# Mutating an antibody Fv against KhpA

The starting design is an antibody Fv that sits with its heavy chain against a helix of the bacterial RNA-binding protein KhpA and its light chain along neighbouring strands and loops.

Target sequence: MENDTKFLDSVVKALVDNPDKVKIVRTVDEMGVLMTLEVHPDDMGKIIGRMGNTAKAIRTLLRVVGMKNNSRVNLKINEPEGAAPRESRASKSVDEAMEDLKI

Starting design: VH: QVQLVQSGAEVKKPGSSVKVSCKASGYTSDDYFISWVRQAPGQGLEYLGIIYMAAGVANYNEKFKGRVTITADKSTSTAYMELSSLRSEDTAVYYCAREPDYDDDDEPGDYVWGQGTMVTVSS VL: DVVMTQSPLSLPVTLGQPASISCRSSQSLVESYGRTSLYWFQQRPGQSPRRLIYEASKRDSGVPDRFSGSGSGTDFTLKISRVEAEDVGVYYCMQRAGLRRTFGQGTKLEIK

Here is the predicted structure of the unmutated complex.
Amino acid sequence: MENDTKFLDSVVKALVDNPDKVKIVRTVDEMGVLMTLEVHPDDMGKIIGRMGNTAKAIRTLLRVVGMKNNSRVNLKINEPEGAAPRESRASKSVDEAMEDLKI
Amino acid sequence: QVQLVQSGAEVKKPGSSVKVSCKASGYTSDDYFISWVRQAPGQGLEYLGIIYMAAGVANYNEKFKGRVTITADKSTSTAYMELSSLRSEDTAVYYCAREPDYDDDDEPGDYVWGQGTMVTVSS
Amino acid sequence: DVVMTQSPLSLPVTLGQPASISCRSSQSLVESYGRTSLYWFQQRPGQSPRRLIYEASKRDSGVPDRFSGSGSGTDFTLKISRVEAEDVGVYYCMQRAGLRRTFGQGTKLEIK
Repeated sequence: MENDTKFLDSVVKALVDNPDKVKIVRTVDEMGVLMTLEVHPDDMGKIIGRMGNTAKAIRTLLRVVGMKNNSRVNLKINEPEGAAPRESRASKSVDEAMEDLKI
Repeated sequence: QVQLVQSGAEVKKPGSSVKVSCKASGYTSDDYFISWVRQAPGQGLEYLGIIYMAAGVANYNEKFKGRVTITADKSTSTAYMELSSLRSEDTAVYYCAREPDYDDDDEPGDYVWGQGTMVTVSS
Repeated sequence: DVVMTQSPLSLPVTLGQPASISCRSSQSLVESYGRTSLYWFQQRPGQSPRRLIYEASKRDSGVPDRFSGSGSGTDFTLKISRVEAEDVGVYYCMQRAGLRRTFGQGTKLEIK
């Protein structure tokens, strides 16, 4: 089990009301690590936080963890179910998530 | 648009240190990476290390680990590269570059280079 | 570290003719979520490097369509369909695996 996955899982489950709905997918290649996060729709606000500040903090800490392991970590937060019925784009960048909140 | 402006040329003696600055402008977020690369006269490009600006955490090419220190000042959007124990073979143009993030679909961020800083080490 | 090997290192070309530059990596640059970590840069005399190609085959903004990249795995090619005088300079391939970057030796393109 990788330290970045354990870190993200622990932090997110501590912040949400529906920890059973937390899903993390980790994809690795020579270019870096992509971590895709899904949470219950009612928990999206808790993960994003006011003005996206919670998501920014999580992303920053993940990238620091990656730097210690010679890896660039990217975080994508999946859109709520029903927003995109097709399989493509499993995630959004933190910056894009902030724009969607329109805070 | 993003620009990287580096500090001016330096002439140094062997055994001393040099600190090159790289100021980013035209960007409002600190969620990006700055890498450092050098080029000796008539030679190719050589990677030194990279820093994550938001946290000031750096990672180094092992060849230079122990002699290179890369730091950031978030308040001025400025990265610094310091090379110690200079030798004549460290004479080079030193570049900073802003690294794009990969995770946007088919629309990458810019790969932006500073203008370069000539560092001459003469005995 | 991944070693990048370019050929040729010197490339004299007649104006208006095609040019081709090879780049080989010591390890596969296999992508796991749709991206290849292979870039091409152009460095004109006296200038900073400029990105031409990202992800092995995608042209950067403002790069003429006479430049094209191809290849996968360990073998990559940059092609210029019709060399112009402004194309003089040194061309580098670079891999970007993780946090480490390694460059090919460079190919100096000159007009005959």

No experiment stands behind the structures or binding outcomes here; all are computed predictions. H: and L: mark heavy- and light-chain residues, and target residues have no prefix. Numbering is sequential along each chain.

Initially, H:F33, H:Y52 and H:V57 gather around M67 on the helix, while H:D31 and H:D101 form salt bridges with R59 and R63. H:Y102 meets M31, and L:L99 lies against M67, N70, S71 and R72. Each variant is made from and compared with the reference, the best design so far.

## 1. H:D105S and L:S32A

Problem: Do H:D105S and L:S32A compromise binding relative to the starting design?

Solution: Yes, predicted binding is worse, and both are dropped. In CDR-L1, L:S32 hydrogen-bonds with V28 and D29, whereas alanine only rests against L34. In CDR-H3, H:D105 has no stable partner, and serine merely grazes K102. The lost hydrogen bonds are a plausible cause, but neither mutation is tested alone.

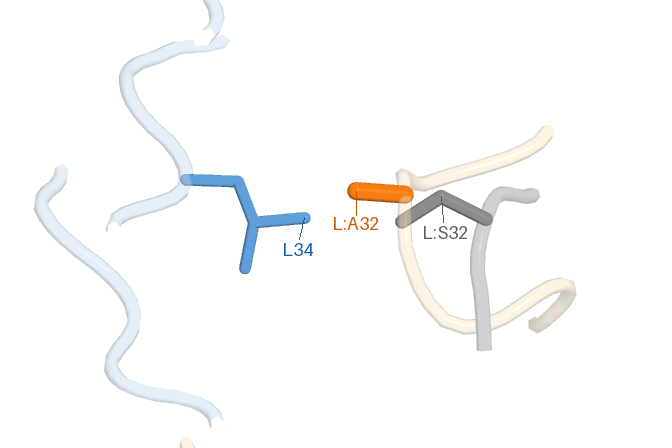
L:S32A near L34, with the old binder laid onto the new pose, the old side chain gray, the new one orange and the target blue. Dashes in these pictures mark polar contacts in a single prediction; the text follows the consensus of the predictions, so the two can differ.

## 2. L:Y33H

Problem: Would L:Y33H hurt binding to the target?

Solution: No, it is predicted to be essentially neutral, so the reference stays. The smaller ring in CDR-L1 keeps T27 but loses L34. Meanwhile H:Y102 picks up D29 and L34, and L:E31 reaches V28, which may compensate.

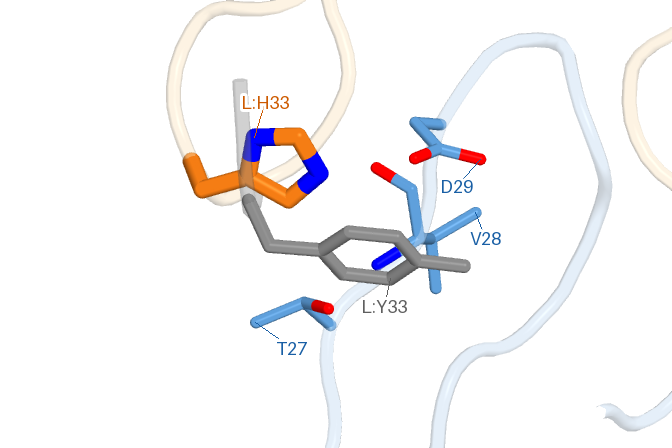
L:Y33H with T27, V28 and D29, the old binder overlaid on the new pose.

## 3. H:Y102R

Problem: H:Y102R would impair recognition of the target. True?

Solution: True, predicted recognition is severely impaired, and the mutation is discarded. The CDR-H3 tyrosine lies against M31, but the arginine variant cannot be placed reliably, so its contacts are unknown. An aromatic ring probably suits methionine better than a flexible, charged side chain does.

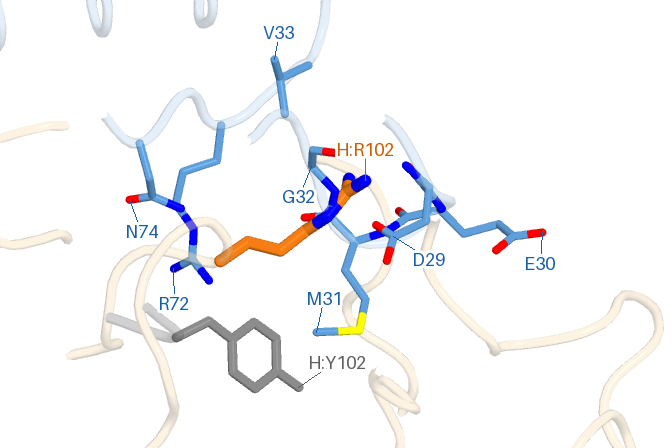
H:Y102R laid onto the earlier pose, with D29 through V33, R72 and N74.

## 4. L:R101K

Problem: Does L:R101K give better affinity than the reference has?

Solution: Yes, predicted affinity is better, and this becomes the reference. The CDR-L3 arginine sits close to the similarly charged R72. Lysine is also positive but makes no lasting target contact, which may ease repulsion. The pose shifts too: H:Y102 hydrogen-bonds to D29, H:P108 meets M31 and L:E55 meets E30, while L:Y33 leaves L34.

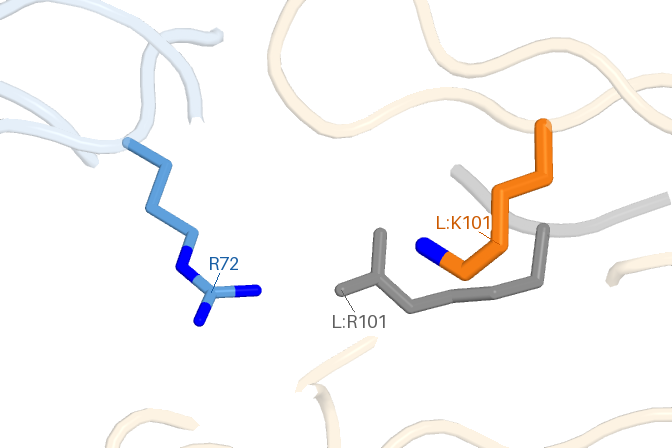
L:R101K with R72.

## 5. H:Y52F

Problem: Following H:Y52F, how does the binder compare with the reference?

Solution: It is predicted to bind worse, so tyrosine stays. In CDR-H2, H:Y52 covers T60, R63, V64 and M67 on the helix. Phenylalanine lacks the hydroxyl and loses V64, suggesting that tyrosine's full reach matters.

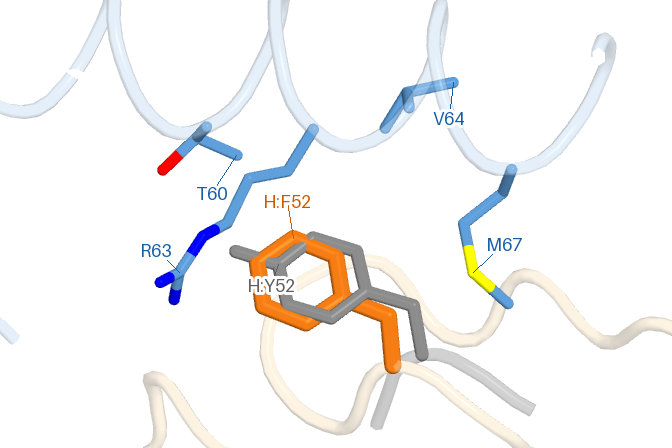
H:Y52F with T60, R63, V64 and M67.

## 6. H:D104E and L:R35Y

Problem: Do H:D104E and L:R35Y compromise binding?

Solution: No, the pair is a predicted improvement, and both carry forward. In CDR-L1, L:R35 touches only D29, whereas tyrosine spreads across V28, D29 and E30. In CDR-H3, H:D104E trades a glancing contact with E96 for equally faint ones with E99 and K102. The ring's broader coverage may help, though the two contributions cannot be separated.

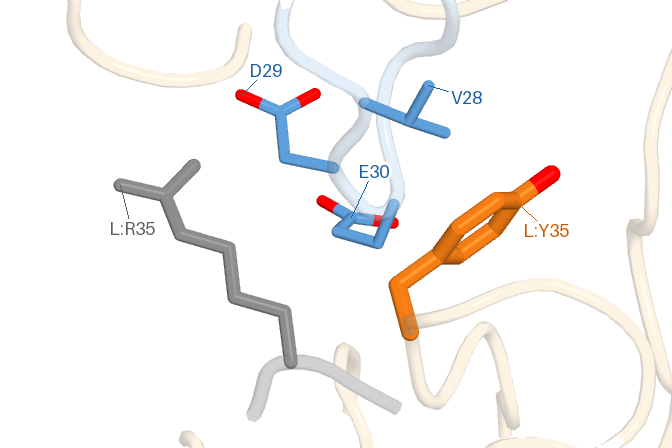
L:R35Y with V28, D29 and E30, the old binder overlaid on the new pose.

## 7. H:Y52D

Problem: Would H:Y52D hurt binding?

Solution: Yes, predicted binding suffers greatly, and the reference stands. Aspartate forms a salt bridge with R63 and keeps M67, but gives up T60 and V64. H:D101 loses its own bridge to R63, and H:P100 loses M31. Despite new contacts with V28 and E30 elsewhere, a small charged group seems a poor substitute for a ring on this partly hydrophobic surface.

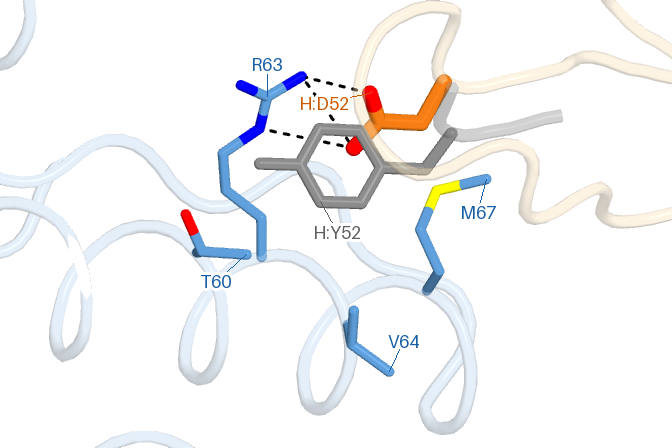
H:Y52D with T60, R63, V64 and M67.

## 8. L:E31D

Problem: L:E31D would impair recognition. True?

Solution: Not true; predicted recognition improves, and the mutation joins the reference. The CDR-L1 glutamate has no persistent target contact, and the shorter aspartate only brushes V28, which explains little. Nearby L:Y33 gains a hydrogen bond to R26, so the benefit may come indirectly from how the loop settles.

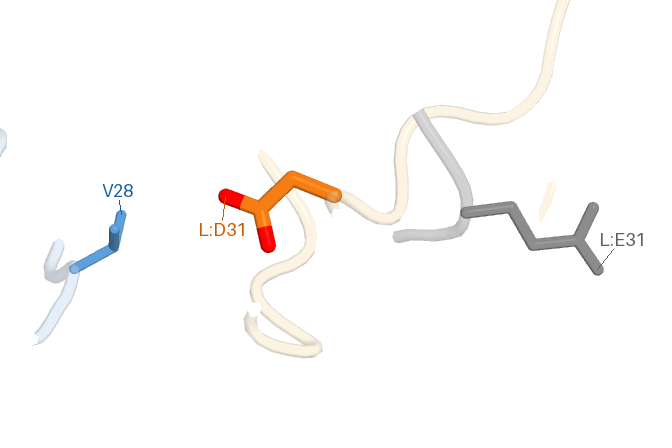
L:E31D with V28, the old binder overlaid on the new pose.

## 9. H:Y102F and L:G98T

Problem: Do H:Y102F and L:G98T give better affinity than the reference has?

Solution: No, predicted affinity is far poorer, and neither is kept. Phenylalanine still lies against M31, L34 and N74 and adds G32 and V33, but the hydrogen bond to D29 and the backbone bond to R59 disappear. L:Y33 also loses its bond to R26, L:Y35 releases E30, and L:R96 comes near the like-charged R72. In CDR-L3, L:G98 and its replacement both just skim N70. The missing hydroxyl could be responsible, but so could the loss of glycine's flexibility.

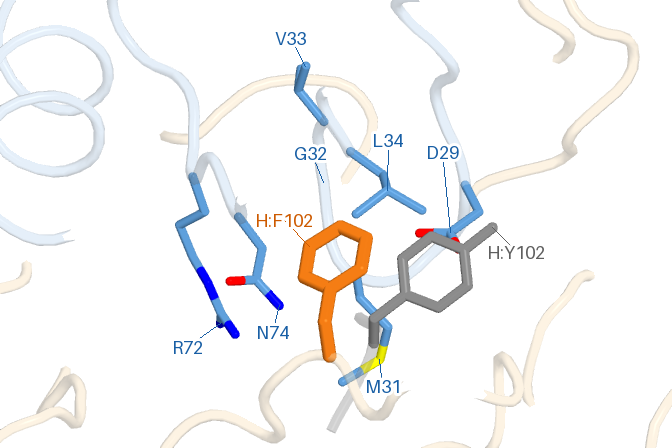
H:Y102F with D29, M31 through L34, R72 and N74.

## 10. L:Y39N

Problem: Following L:Y39N, how does the binder compare with the reference?

Solution: It is predicted to bind comparably, and the reference is unchanged. The CDR-L1 tyrosine leans on E30, while asparagine hydrogen-bonds to it. E30 also gains a hydrogen bond from L:Y35 and salt bridges with L:R51 and L:R96. Losses may cancel these gains: H:P100 leaves M31, and the hydrogen bonds from L:R96 to D29 and L:A97 to N70 break.

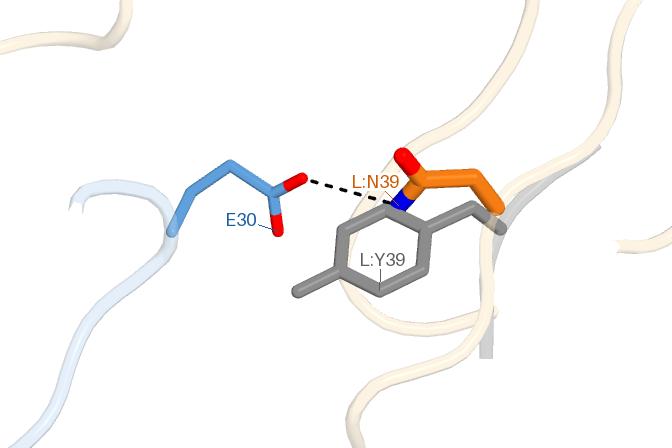
L:Y39N with E30.

## 11. L:Y39F

Problem: Does L:Y39F compromise binding?

Solution: No, predicted binding matches the reference, which is retained. Either ring rests against E30, so this hydroxyl appears dispensable.

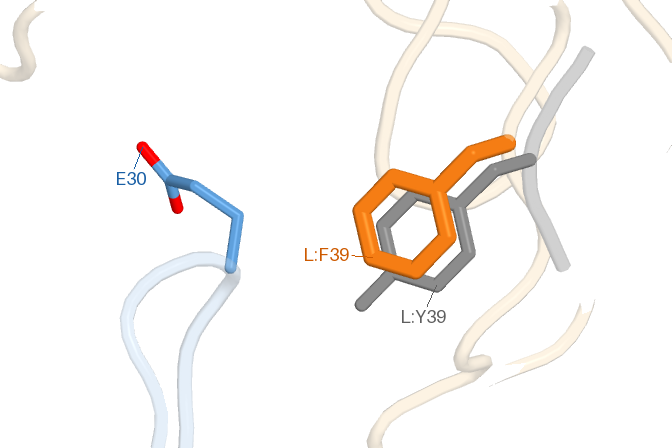
L:Y39F with E30.

## 12. H:Y52M

Problem: Would H:Y52M hurt binding?

Solution: Yes, predicted binding falls sharply, and tyrosine remains. The ring spans T60, R63, V64 and M67, while the methionine variant yields no trustworthy pose to compare. Together with the phenylalanine and aspartate results, this suggests that the helix favors tyrosine's particular shape, and that hydrophobicity alone is insufficient.

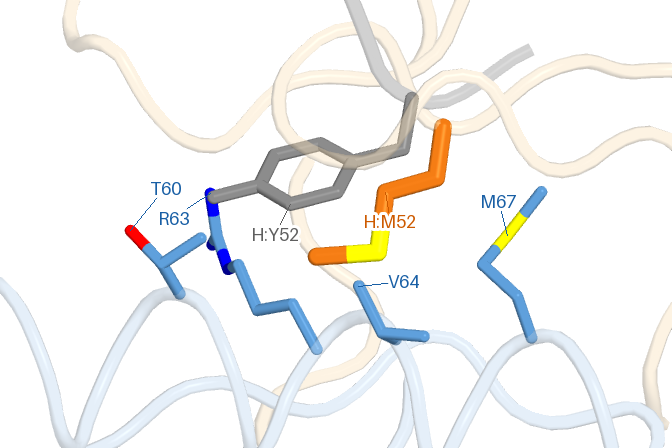
H:Y52M laid onto the earlier pose, with T60, R63, V64 and M67.

## 13. L:Y33R

Problem: L:Y33R would impair recognition. True?

Solution: True, predicted recognition is much worse, and the mutation is dropped. L:Y33 now hydrogen-bonds to E2 and R26 and lies against R26 and V28. Arginine keeps V28, touches T27 and forms a salt bridge with D29, but loses those hydrogen bonds, while L:E55 ends up near the similarly negative E30. Since histidine is tolerated in the starting design, a ring may suit this site better than a long cation.

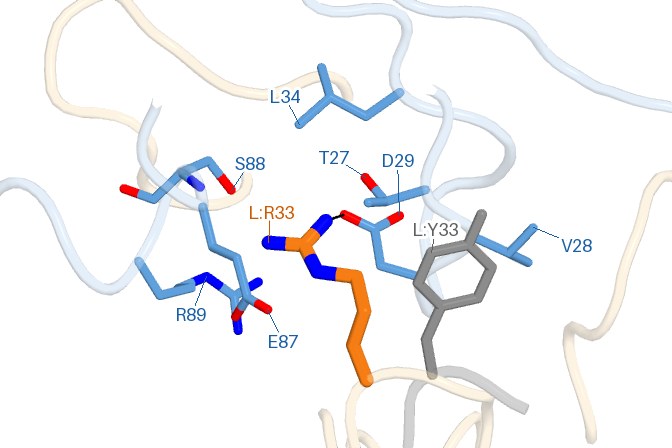
L:Y33R with T27 through D29, L34 and E87 through R89, the old binder overlaid on the new pose.

## 14. H:V57F

Problem: Does H:V57F give better affinity than the reference has?

Solution: No, predicted affinity is about equal, so valine stays. Both side chains reach from CDR-H2 to V64 and M67, and phenylalanine extends to K68. Valine apparently already supplies the useful hydrophobic contact.

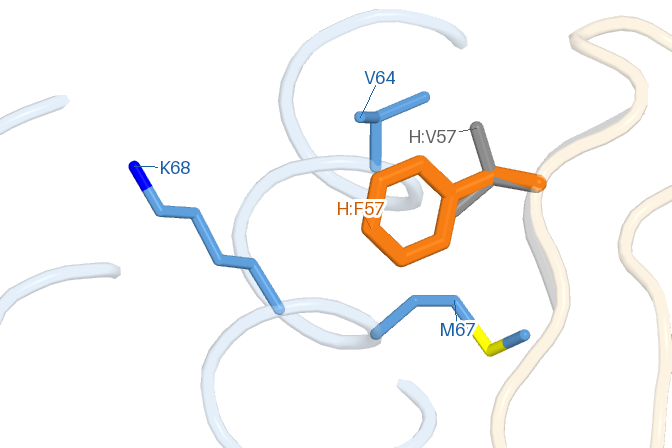
H:V57F with V64, M67 and K68.

## 15. L:Y35N

Problem: Following L:Y35N, how does the binder compare with the reference?

Solution: It is predicted to bind worse and is set aside. Tyrosine covers V28, D29 and E30 and hydrogen-bonds to the E30 backbone; asparagine offers only a bond to the V28 backbone. Elsewhere H:D101 gains a salt bridge with R59, but H:Y102 loses L34 and L:E55 presses against the like-charged E30. Losing the ring's broad surface is a likely cause.

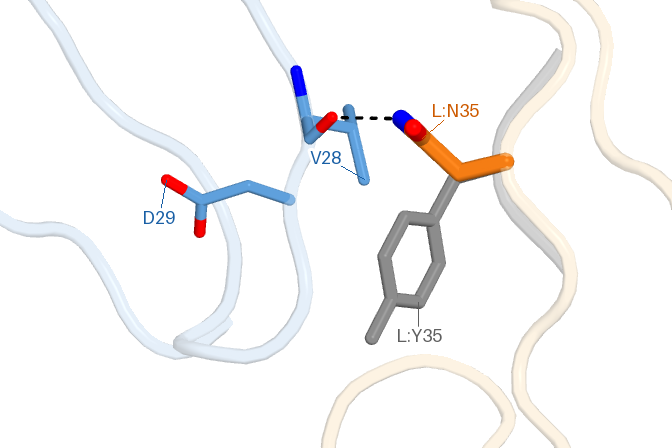
L:Y35N with V28 and D29, the old binder overlaid on the new pose.

## The resulting design

Variant 8 is the best overall. It carries L:R101K, H:D104E, L:R35Y and L:E31D, has a confidently modelled interface, and is predicted to bind far better than the start.

Final design: VH: QVQLVQSGAEVKKPGSSVKVSCKASGYTSDDYFISWVRQAPGQGLEYLGIIYMAAGVANYNEKFKGRVTITADKSTSTAYMELSSLRSEDTAVYYCAREPDYDEDDEPGDYVWGQGTMVTVSS VL: DVVMTQSPLSLPVTLGQPASISCRSSQSLVDSYGYTSLYWFQQRPGQSPRRLIYEASKRDSGVPDRFSGSGSGTDFTLKISRVEAEDVGVYYCMQRAGLRKTFGQGTKLEIK

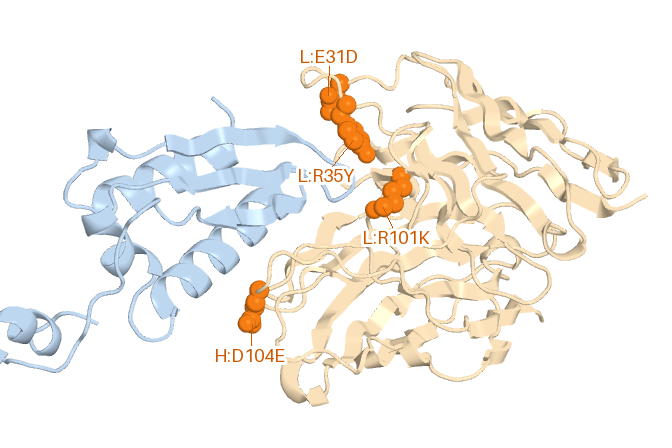
The final complex, with the target pale blue, the binder pale orange and side chains that differ from the start as orange spheres.

## What KhpA wants from a binder

On the helix, the predictions favor tyrosine at H:52 over every replacement tried, beside a hydrophobic residue at H:57, where valine and phenylalanine both serve. Acidic H:D31 and H:D101 pair with the helix's arginines, and H:F33 and H:Y52 share M67 with L:L99. The roles of those acids, H:F33 and L:L99 rest on modelled contacts alone, since none is mutated.

Along R26 to L34, the predictions favor tyrosines that combine broad contact with hydrogen bonding: H:Y102, L:Y33 and L:Y35. Position L:39 is more forgiving, accepting asparagine or phenylalanine. At the margins, aspartate is favored over glutamate at L:31 and lysine over arginine at L:101, so conservative mutations with little direct contact can matter.

The predictions argue against arginine at H:102 or L:33, asparagine at L:35, and the pairs H:Y102F with L:G98T and H:D105S with L:S32A. At both H:52 and L:33, they favor keeping a well-seated tyrosine over trading it for a new salt bridge.